# Minibinder design review: a bacterial nucleotidyltransferase domain

The target is a nucleotidyltransferase domain-containing protein from Bacteria.

Target sequence: MDNAGIEILKKMLATRGEIEFAYLFGSHAKGTAGRLSDIDIAVYVREKTLSLKRRYPYGYKAALASDLMKILNTNDVDIVVLNEAKPFLRHQAIKYGMLLKRGNEELRISFWVDTLQRYDDAKRLMKIQHDCMKKRIDRGTFGV

Starting binder: MRRRRRRRYSPRTLELARRLVRIYYRMYGGDPSSFSISELREEFSDIQPGMEDLFLDYFYELLQ

Here is the predicted structure of the unmutated complex.
Amino acid sequence: MDNAGIEILKKMLATRGEIEFAYLFGSHAKGTAGRLSDIDIAVYVREKTLSLKRRYPYGYKAALASDLMKILNTNDVDIVVLNEAKPFLRHQAIKYGMLLKRGNEELRISFWVDTLQRYDDAKRLMKIQHDCMKKRIDRGTFGV
Amino acid sequence: MRRRRRRRYSPRTLELARRLVRIYYRMYGGDPSSFSISELREEFSDIQPGMEDLFLDYFYELLQ
């Protein structure tokens, strides 16, 4: 996506009071591009927005994606709602993404802390499992 | 004598900053060869521009 598209995106996101902060990620991120979405946008929203069923009968994610597809004149838009995302995806968005809307610093730092804690905990569990598996392999196989 | 509390940031924001830095210390602090100061500063800048020195000060407190 070129600089003109990024500026349009930043301006649109700035008008959305329900969006606390947002990142562009995916193909602009370091080596973790999704299958083939060209524009991956992660948003953190005011929690009550996700409960507004009458305003968003097909969900907030779909509504935001539709609005962005029109503004960007493309169907290649994928939305991640960070409030609901799993730790790996949250980490990918904030670590390797481009900040599009800064929002409230306290809330963003709190989100970073929570995301890093969950991600760090997940990595430690995977390392313990790997180390246990390696010990079994080393005991049951020759050499190395 | 300087006051250590920075009135620019709320006490809650400072506590969150310490928690964030403790996580980074856990990831990197036991192996100084696993990071450079400039890389760490850049990561802190990505989290919140303008707080890099605060985050680094907290990080160095934990290295002591």

All structures and outcomes here are computed predictions, and none is a laboratory measurement.

## Helix 1 and the target surface from E106 to V113

Trial 1 applies L16R/E43R to the starting design, the first baseline, and ranks far worse. L16, on binder helix 1, rests against target E106 and S110, while E43, on helix 2, forms a salt bridge with target K95. The variant cannot be placed reliably on the target, so its contacts are unknown. Arginine at 43 would plausibly repel K95, but that cost cannot be separated from the change at 16.

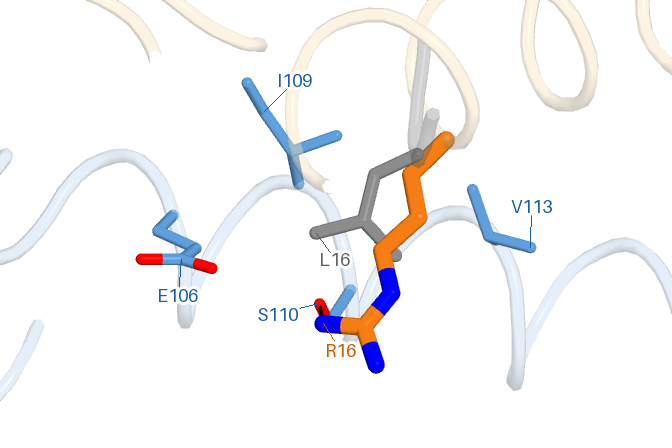
L16R, with the old side chain in gray, the new one in orange, and target E106, I109, S110 and V113 in blue. In every panel, a dashed line is a polar contact in that particular model; the text counts only contacts that most of the models share.

Trial 2, R12Q/L16K, has a much lower predicted affinity. In the baseline, R12 and L16 lie a turn apart on helix 1, and both lean on target E106. No dependable binding mode emerges for the variant. Although lysine might seem to suit a nearby glutamate, moving the positive charge from 12 to 16 does not preserve the modelled interface.

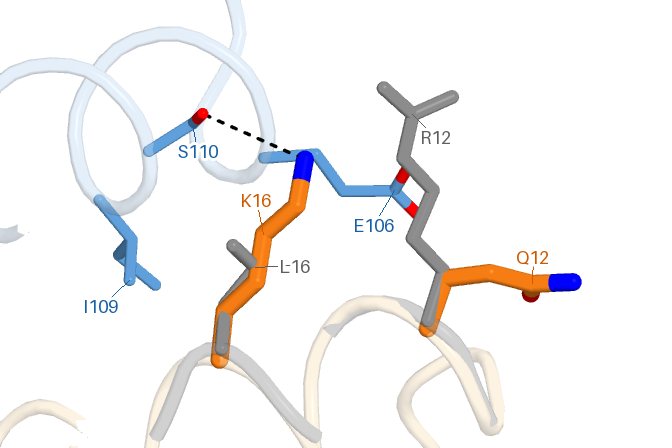
L16K and R12Q beside target E106, I109 and S110.

In trial 3, T13E/L20F is expected to hurt. On helix 1, T13 hydrogen-bonds to target E106 and L20 touches target V113. The variant's position is uncertain, but glutamate at 13 would replace a hydrogen-bond donor with a negative charge facing another. The bulk of phenylalanine may be a further problem.

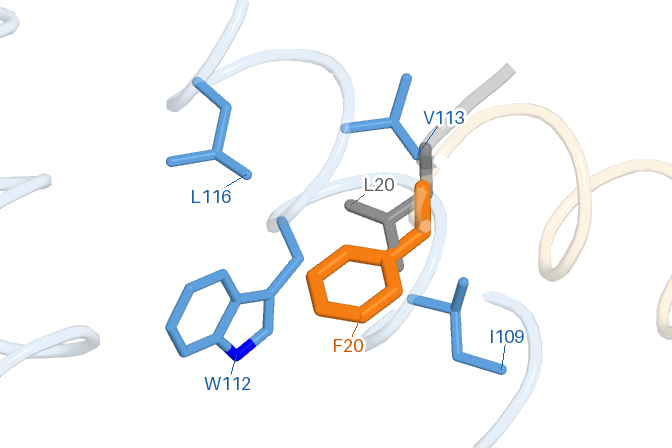
L20F among target I109, W112, V113 and L116.

Trial 4, R12Y/L20A, ranks worse. It alters the binder side chains that meet target E106 and V113, and yields no trustworthy complex. Tyrosine removes a positive charge near the glutamate, and alanine offers the valine less nonpolar surface. Either could account for the result.

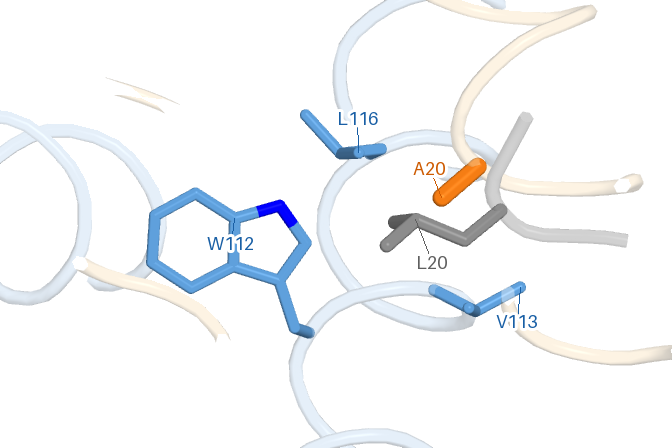
L20A near target W112, V113 and L116.

## Helices 1 and 2 and the loop facing target I109

Trial 5 introduces R26Q/I47L, which is computed to be unfavorable. R26 on helix 1 pairs with target D120 but also sits near the like charge of target R124. I47 on helix 2 lies against target W112 and makes a backbone hydrogen bond with target R108. Giving up the salt bridge may matter here, though the variant docks too uncertainly to tell.

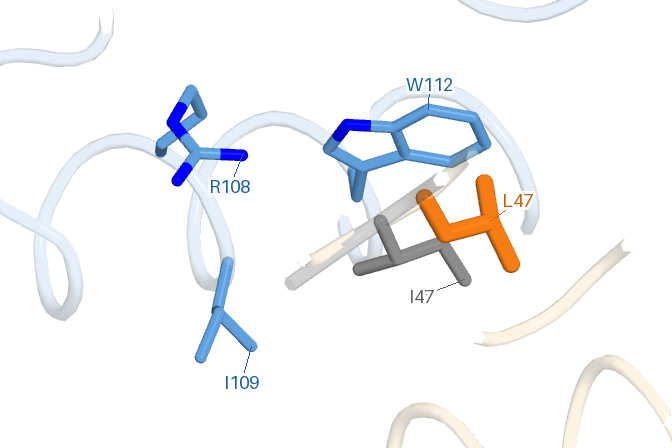
I47L, with the variant laid onto the earlier design's pose, near target R108, I109 and W112.

With L16I/L20M, trial 6 is expected to give a weaker binder. The original leucines cover target E106, S110 and V113, and the new contacts cannot be read with confidence. Both substitutions keep the side chains nonpolar, which suggests that shape or helix preference matters along with hydrophobicity.

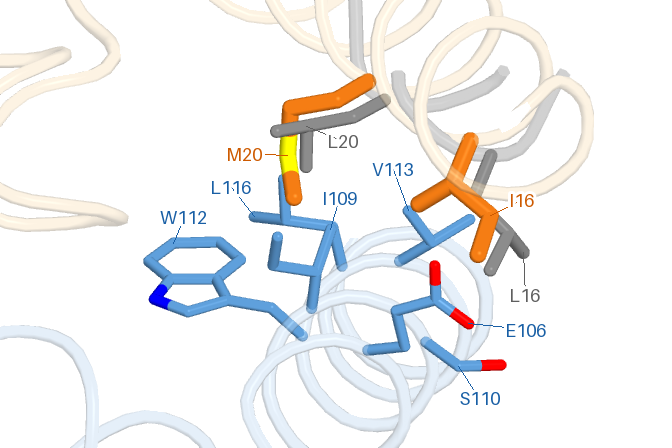
L16I and L20M along target E106, I109, S110, W112, V113 and L116.

Trial 7, Q48F/L62V, ranks better and becomes the baseline. Q48, in the loop after helix 2, hydrogen-bonds to target R108 and touches target I109. Phenylalanine gives up the hydrogen bond but stays on I109, whose hydrocarbon side chain plausibly suits an aromatic ring better than an amide. Position 62, on helix 3, has no lasting target contact before or after. F48 is therefore the likelier contributor, although it is not tested alone.

The binder also shifts. Its R26 gains a salt bridge with target D121, M27 reaches target D120, and E43 meets target W112. In exchange, binder Y9, L16 and L20 lose their packing against target E105, E106 and V113, respectively.

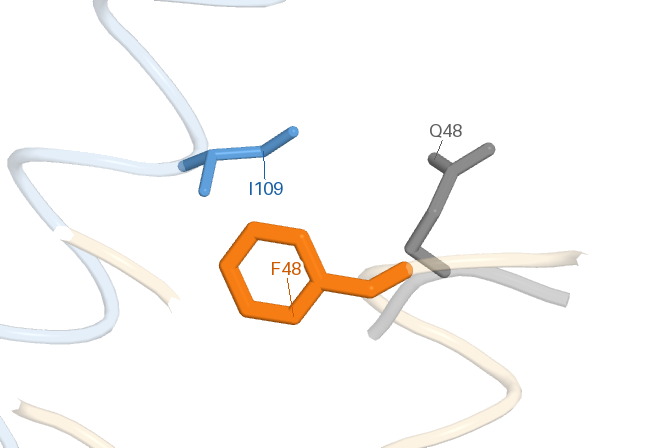
Q48F beside target I109, with the old binder laid onto the new pose.

## The charged contacts at target K95 and E106

Trial 8 adds L20K/E43A and is computed to be strongly unfavorable. Binder L20 now only grazes target V113 and L116, while E43 pairs with target K95 and rests on W112. The variant has no reliable placement. Alanine cannot keep the salt bridge, and lysine would bring a charge to a nonpolar patch, so both are plausible liabilities.

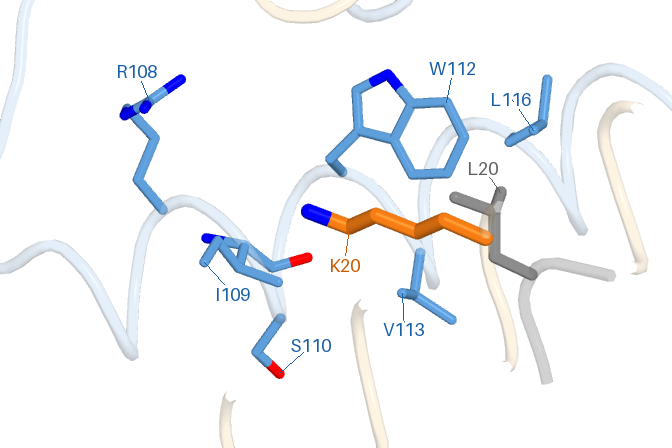
L20K with target R108, I109, S110, W112, V113 and L116.

Predicted affinity is far lower for R12K/T13G in trial 9. In this baseline, binder R12 packs against target E106 and forms a salt bridge with it, while T13 just brushes it. Lysine retains the charge, yet no convincing complex results. It may be a poor stand-in for arginine's broad guanidinium group, or glycine may loosen the start of helix 1.

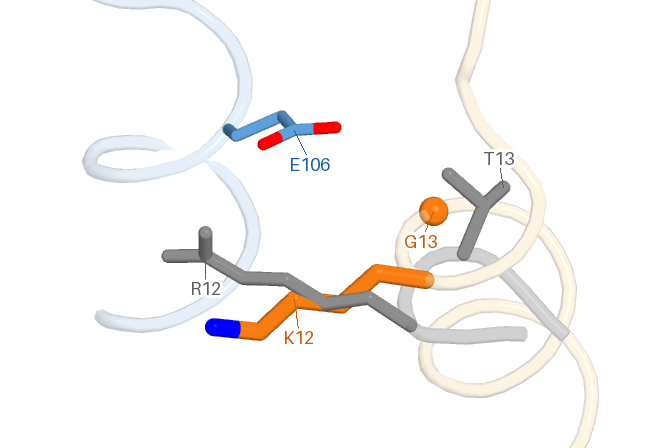
R12K and T13G next to target E106.

Trial 10, L16Y/E43D, ranks worse. Tyrosine keeps the contact with target S110 and extends to V113, and binder R19 gains a salt bridge with target D114. Aspartate still pairs with target K95 but no longer touches W112, perhaps because it is shorter. The gains and losses do not clearly explain the ranking.

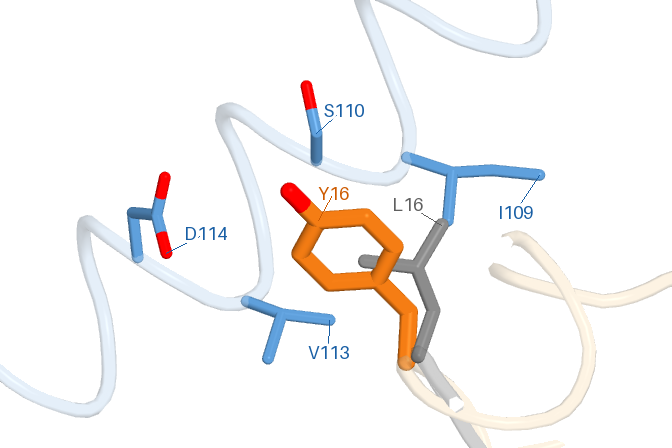
L16Y near target I109, S110, V113 and D114.

## Helix 1 and the target surface from L116 to R124

In trial 11, I23Q/R26W is expected to hurt substantially. On helix 1, I23 sits against target L116 and Q117, while R26 pairs with target D120 and D121 and lies against R124. The variant's binding mode is unresolved. A polar amide may suit L116 poorly, and tryptophan puts a large, uncharged ring in place of the salt bridges.

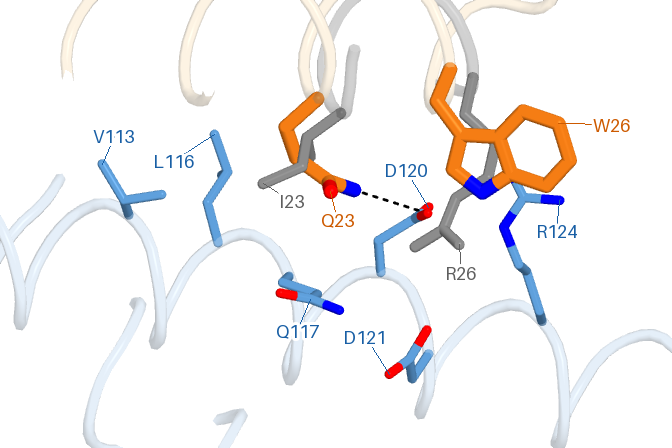
I23Q and R26W opposite target V113, L116, Q117, D120, D121 and R124.

Trial 12, I23Y/G30D, ranks far worse. Tyrosine retains target L116 and Q117 and adds V113, while binder loop position 30 has no persistent target contact in either form. The binder moves, bringing its M27 to target Y119 and its Y28 to target H91 and K95. Meanwhile its R26, E43 and I47 lose target D121, W112 and I109, respectively. The larger ring may force a poorer fit, or the loop may need glycine's flexibility.

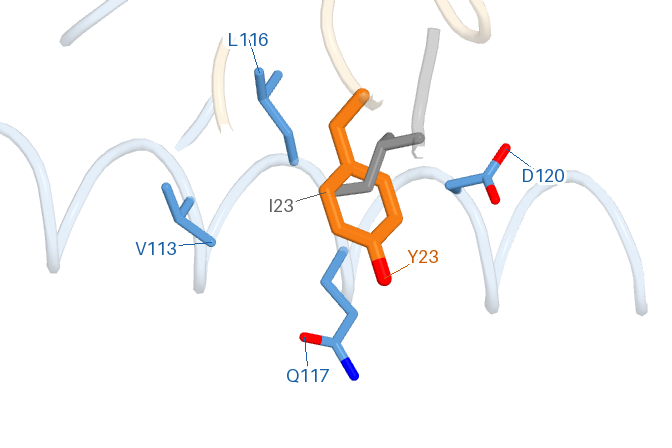
I23Y beside target V113, L116, Q117 and D120.

Y24K/E43Q, in trial 13, is expected to make a much weaker binder. Y24 on helix 1 lies against target L116, and binder E43 engages target K95 and W112. With no secure placement for the variant, the explanation rests on chemistry: lysine puts a charge beside a leucine, and glutamine keeps the length of glutamate but cannot form its salt bridge.

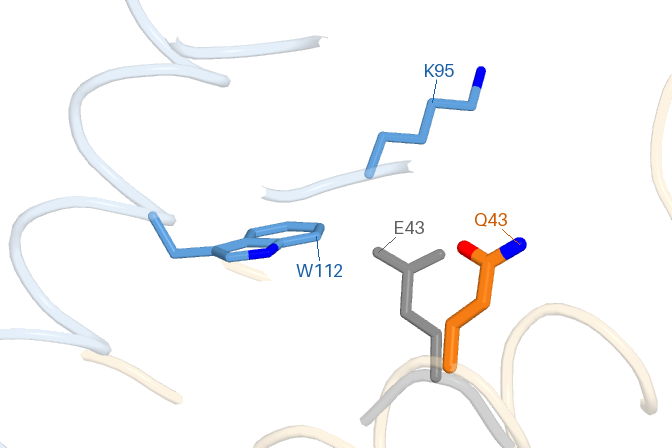
E43Q with target K95 and W112.

Trial 14, L20K/I23L, has a far lower predicted affinity. The original helix 1 residues face target V113, L116 and Q117, and the variant settles into no credible pose. The shared result with trial 8 casts suspicion on lysine at 20, although it has a companion substitution each time.

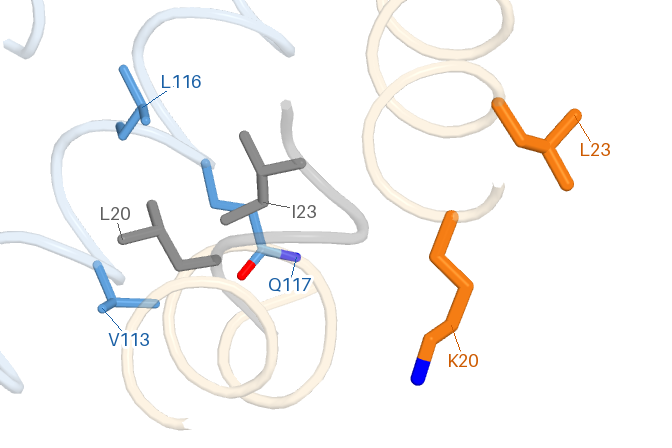
I23L and L20K, with the variant laid onto the earlier design's pose, near target V113, L116 and Q117.

## Helix 2 and its loop around target I109 and W112

Trial 15 makes E43V/F48Y and is computed to be highly unfavorable. Valine cannot reproduce the salt bridge from binder E43 to target K95, and tyrosine adds a hydroxyl to the ring that meets target I109. Burying that hydroxyl without a partner could be costly, but the complex is too uncertain to show whether this happens.

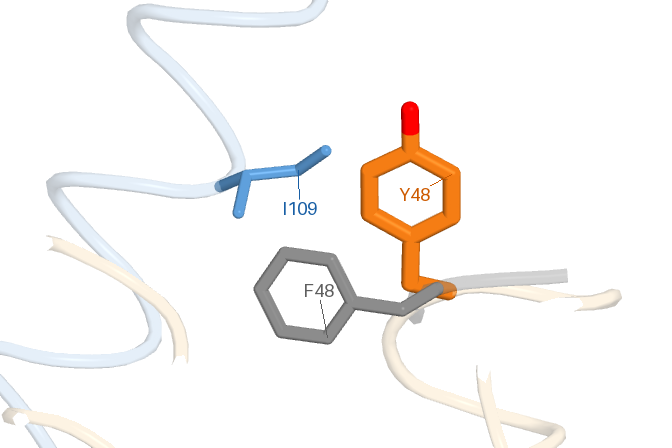
F48Y beside target I109, with the variant laid onto the earlier design's pose.

In trial 16, I23M/I47V ranks worse. Methionine keeps target L116 and Q117 and adds V113, while the smaller valine holds target W112 but loses I109. As the binder shifts, its L20, Y24 and M27 engage target V113, K95 and Y119, respectively, but R26 parts from target D121 and E43 from target W112. Thinner packing at 47 is one possible cause within this mixed exchange.

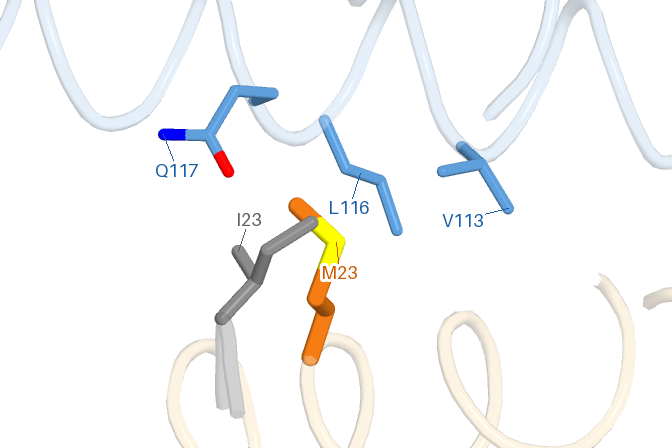
I23M against target V113, L116 and Q117.

Trial 17 applies R26Q/I47L to the current baseline; predicted affinity is higher, and both substitutions carry forward. Glutamine replaces the salt bridges to target D120 and D121 with a hydrogen bond to D120, which may relieve repulsion from target R124. Leucine stays on target W112 and exchanges packing on I109 for a backbone hydrogen bond with R108. The binder resettles with its L20 on target I109, Y24 on K95 and M27 on Y119, while its E43 leaves target W112.

The same pair ranks worse in trial 5, and the two backgrounds differ only by Q48F/L62V. Its predicted value thus depends on context, plausibly because the neighboring F48 changes how position 47 meets the target.

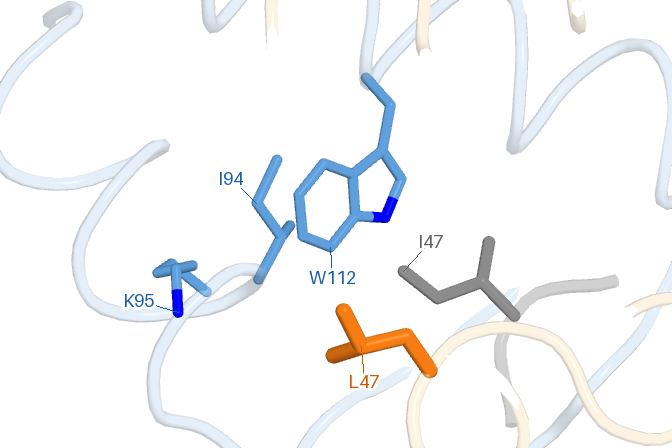
I47L near target I94, K95 and W112, with the old binder laid onto the new pose.

## The faces of helix 1 and the binder scaffold

Trial 18, L16A/I23T, ranks about level with the baseline and is not kept. Alanine retains target I109 but loses S110, while threonine stays on target L116 and adds a hydrogen bond to Q117. Binder Y24 trades packing on target K95 for a hydrogen bond to W112, and binder L47 reaches target I94. Binder S10 and T13 lose their hydrogen bonds to target E106. The gains and losses appear to offset each other.

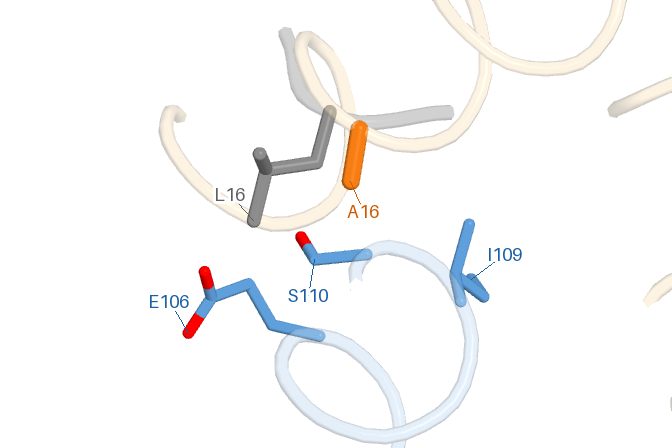
L16A near target E106, I109 and S110, with the old binder laid onto the new pose.

In trial 19, L14Q/F59M is expected to help and is adopted. Neither position 14 on helix 1 nor position 59 on helix 3 consistently touches the target, before or after. Elsewhere, binder T13 gains a backbone hydrogen bond with target E106 and Y24 a hydrogen bond to target K95, while P49 leaves target L99 and M51 leaves target I109. The substitutions may adjust how the binder's helices sit together, but the contacts do not establish a cause.

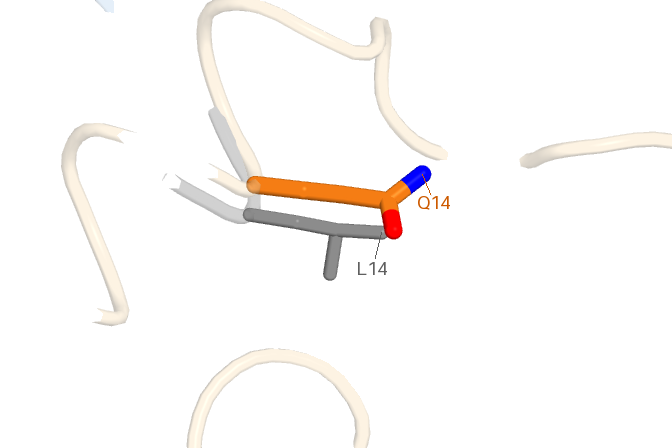
L14Q, with no target residue close enough to be drawn.

## The interface as a whole

The best design comes from trial 19 and carries L14Q/R26Q/I47L/Q48F/F59M/L62V. It ranks far better than the start, and its interface is predicted with confidence.

Final binder: MRRRRRRRYSPRTQELARRLVRIYYQMYGGDPSSFSISELREEFSDLFPGMEDLFLDYMYEVLQ

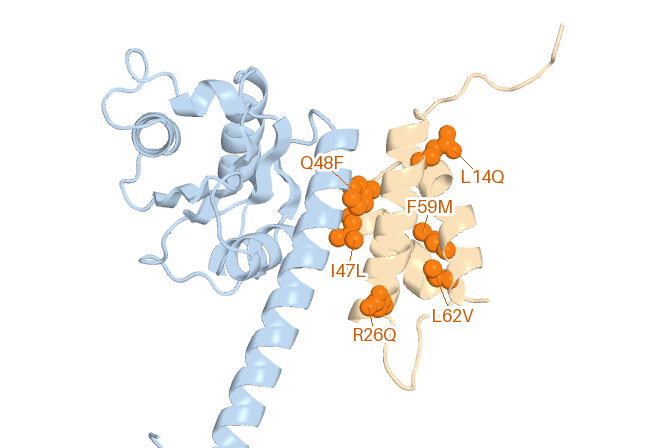
The whole final complex, with the target in pale blue, the binder in pale orange, and side chains that differ from the start as orange spheres.

The predictions favor a nonpolar center over target I109, W112, V113 and L116. Binder L20, I23, Y24, M27 and Y28 cover it from helix 1, joined by L47, F48 and F55. Phenylalanine at 48 and leucine at 47 are favored together, in a design with neutral glutamine at 26, although that glutamine has no steady target contact in the final model. Leucine remains the supported choice at 20. Positions 16 and 23 tolerate alanine and threonine as a pair, while variants with tyrosine at either rank lower.

Around this center, the predictions favor matched polar groups: hydrogen-bond donors at binder 10 and 13 and arginine at 12 for target E106, glutamate at 43 for target K95, and tyrosines at 24 and 28 that hydrogen-bond to target K95 and H91, respectively. Because every trial pairs substitutions, advice on single positions is provisional. On that basis, the changes to avoid are positive charge at binder 16, 20 or 24, glutamate or glycine at 13, tyrosine at 48, and replacement of E43.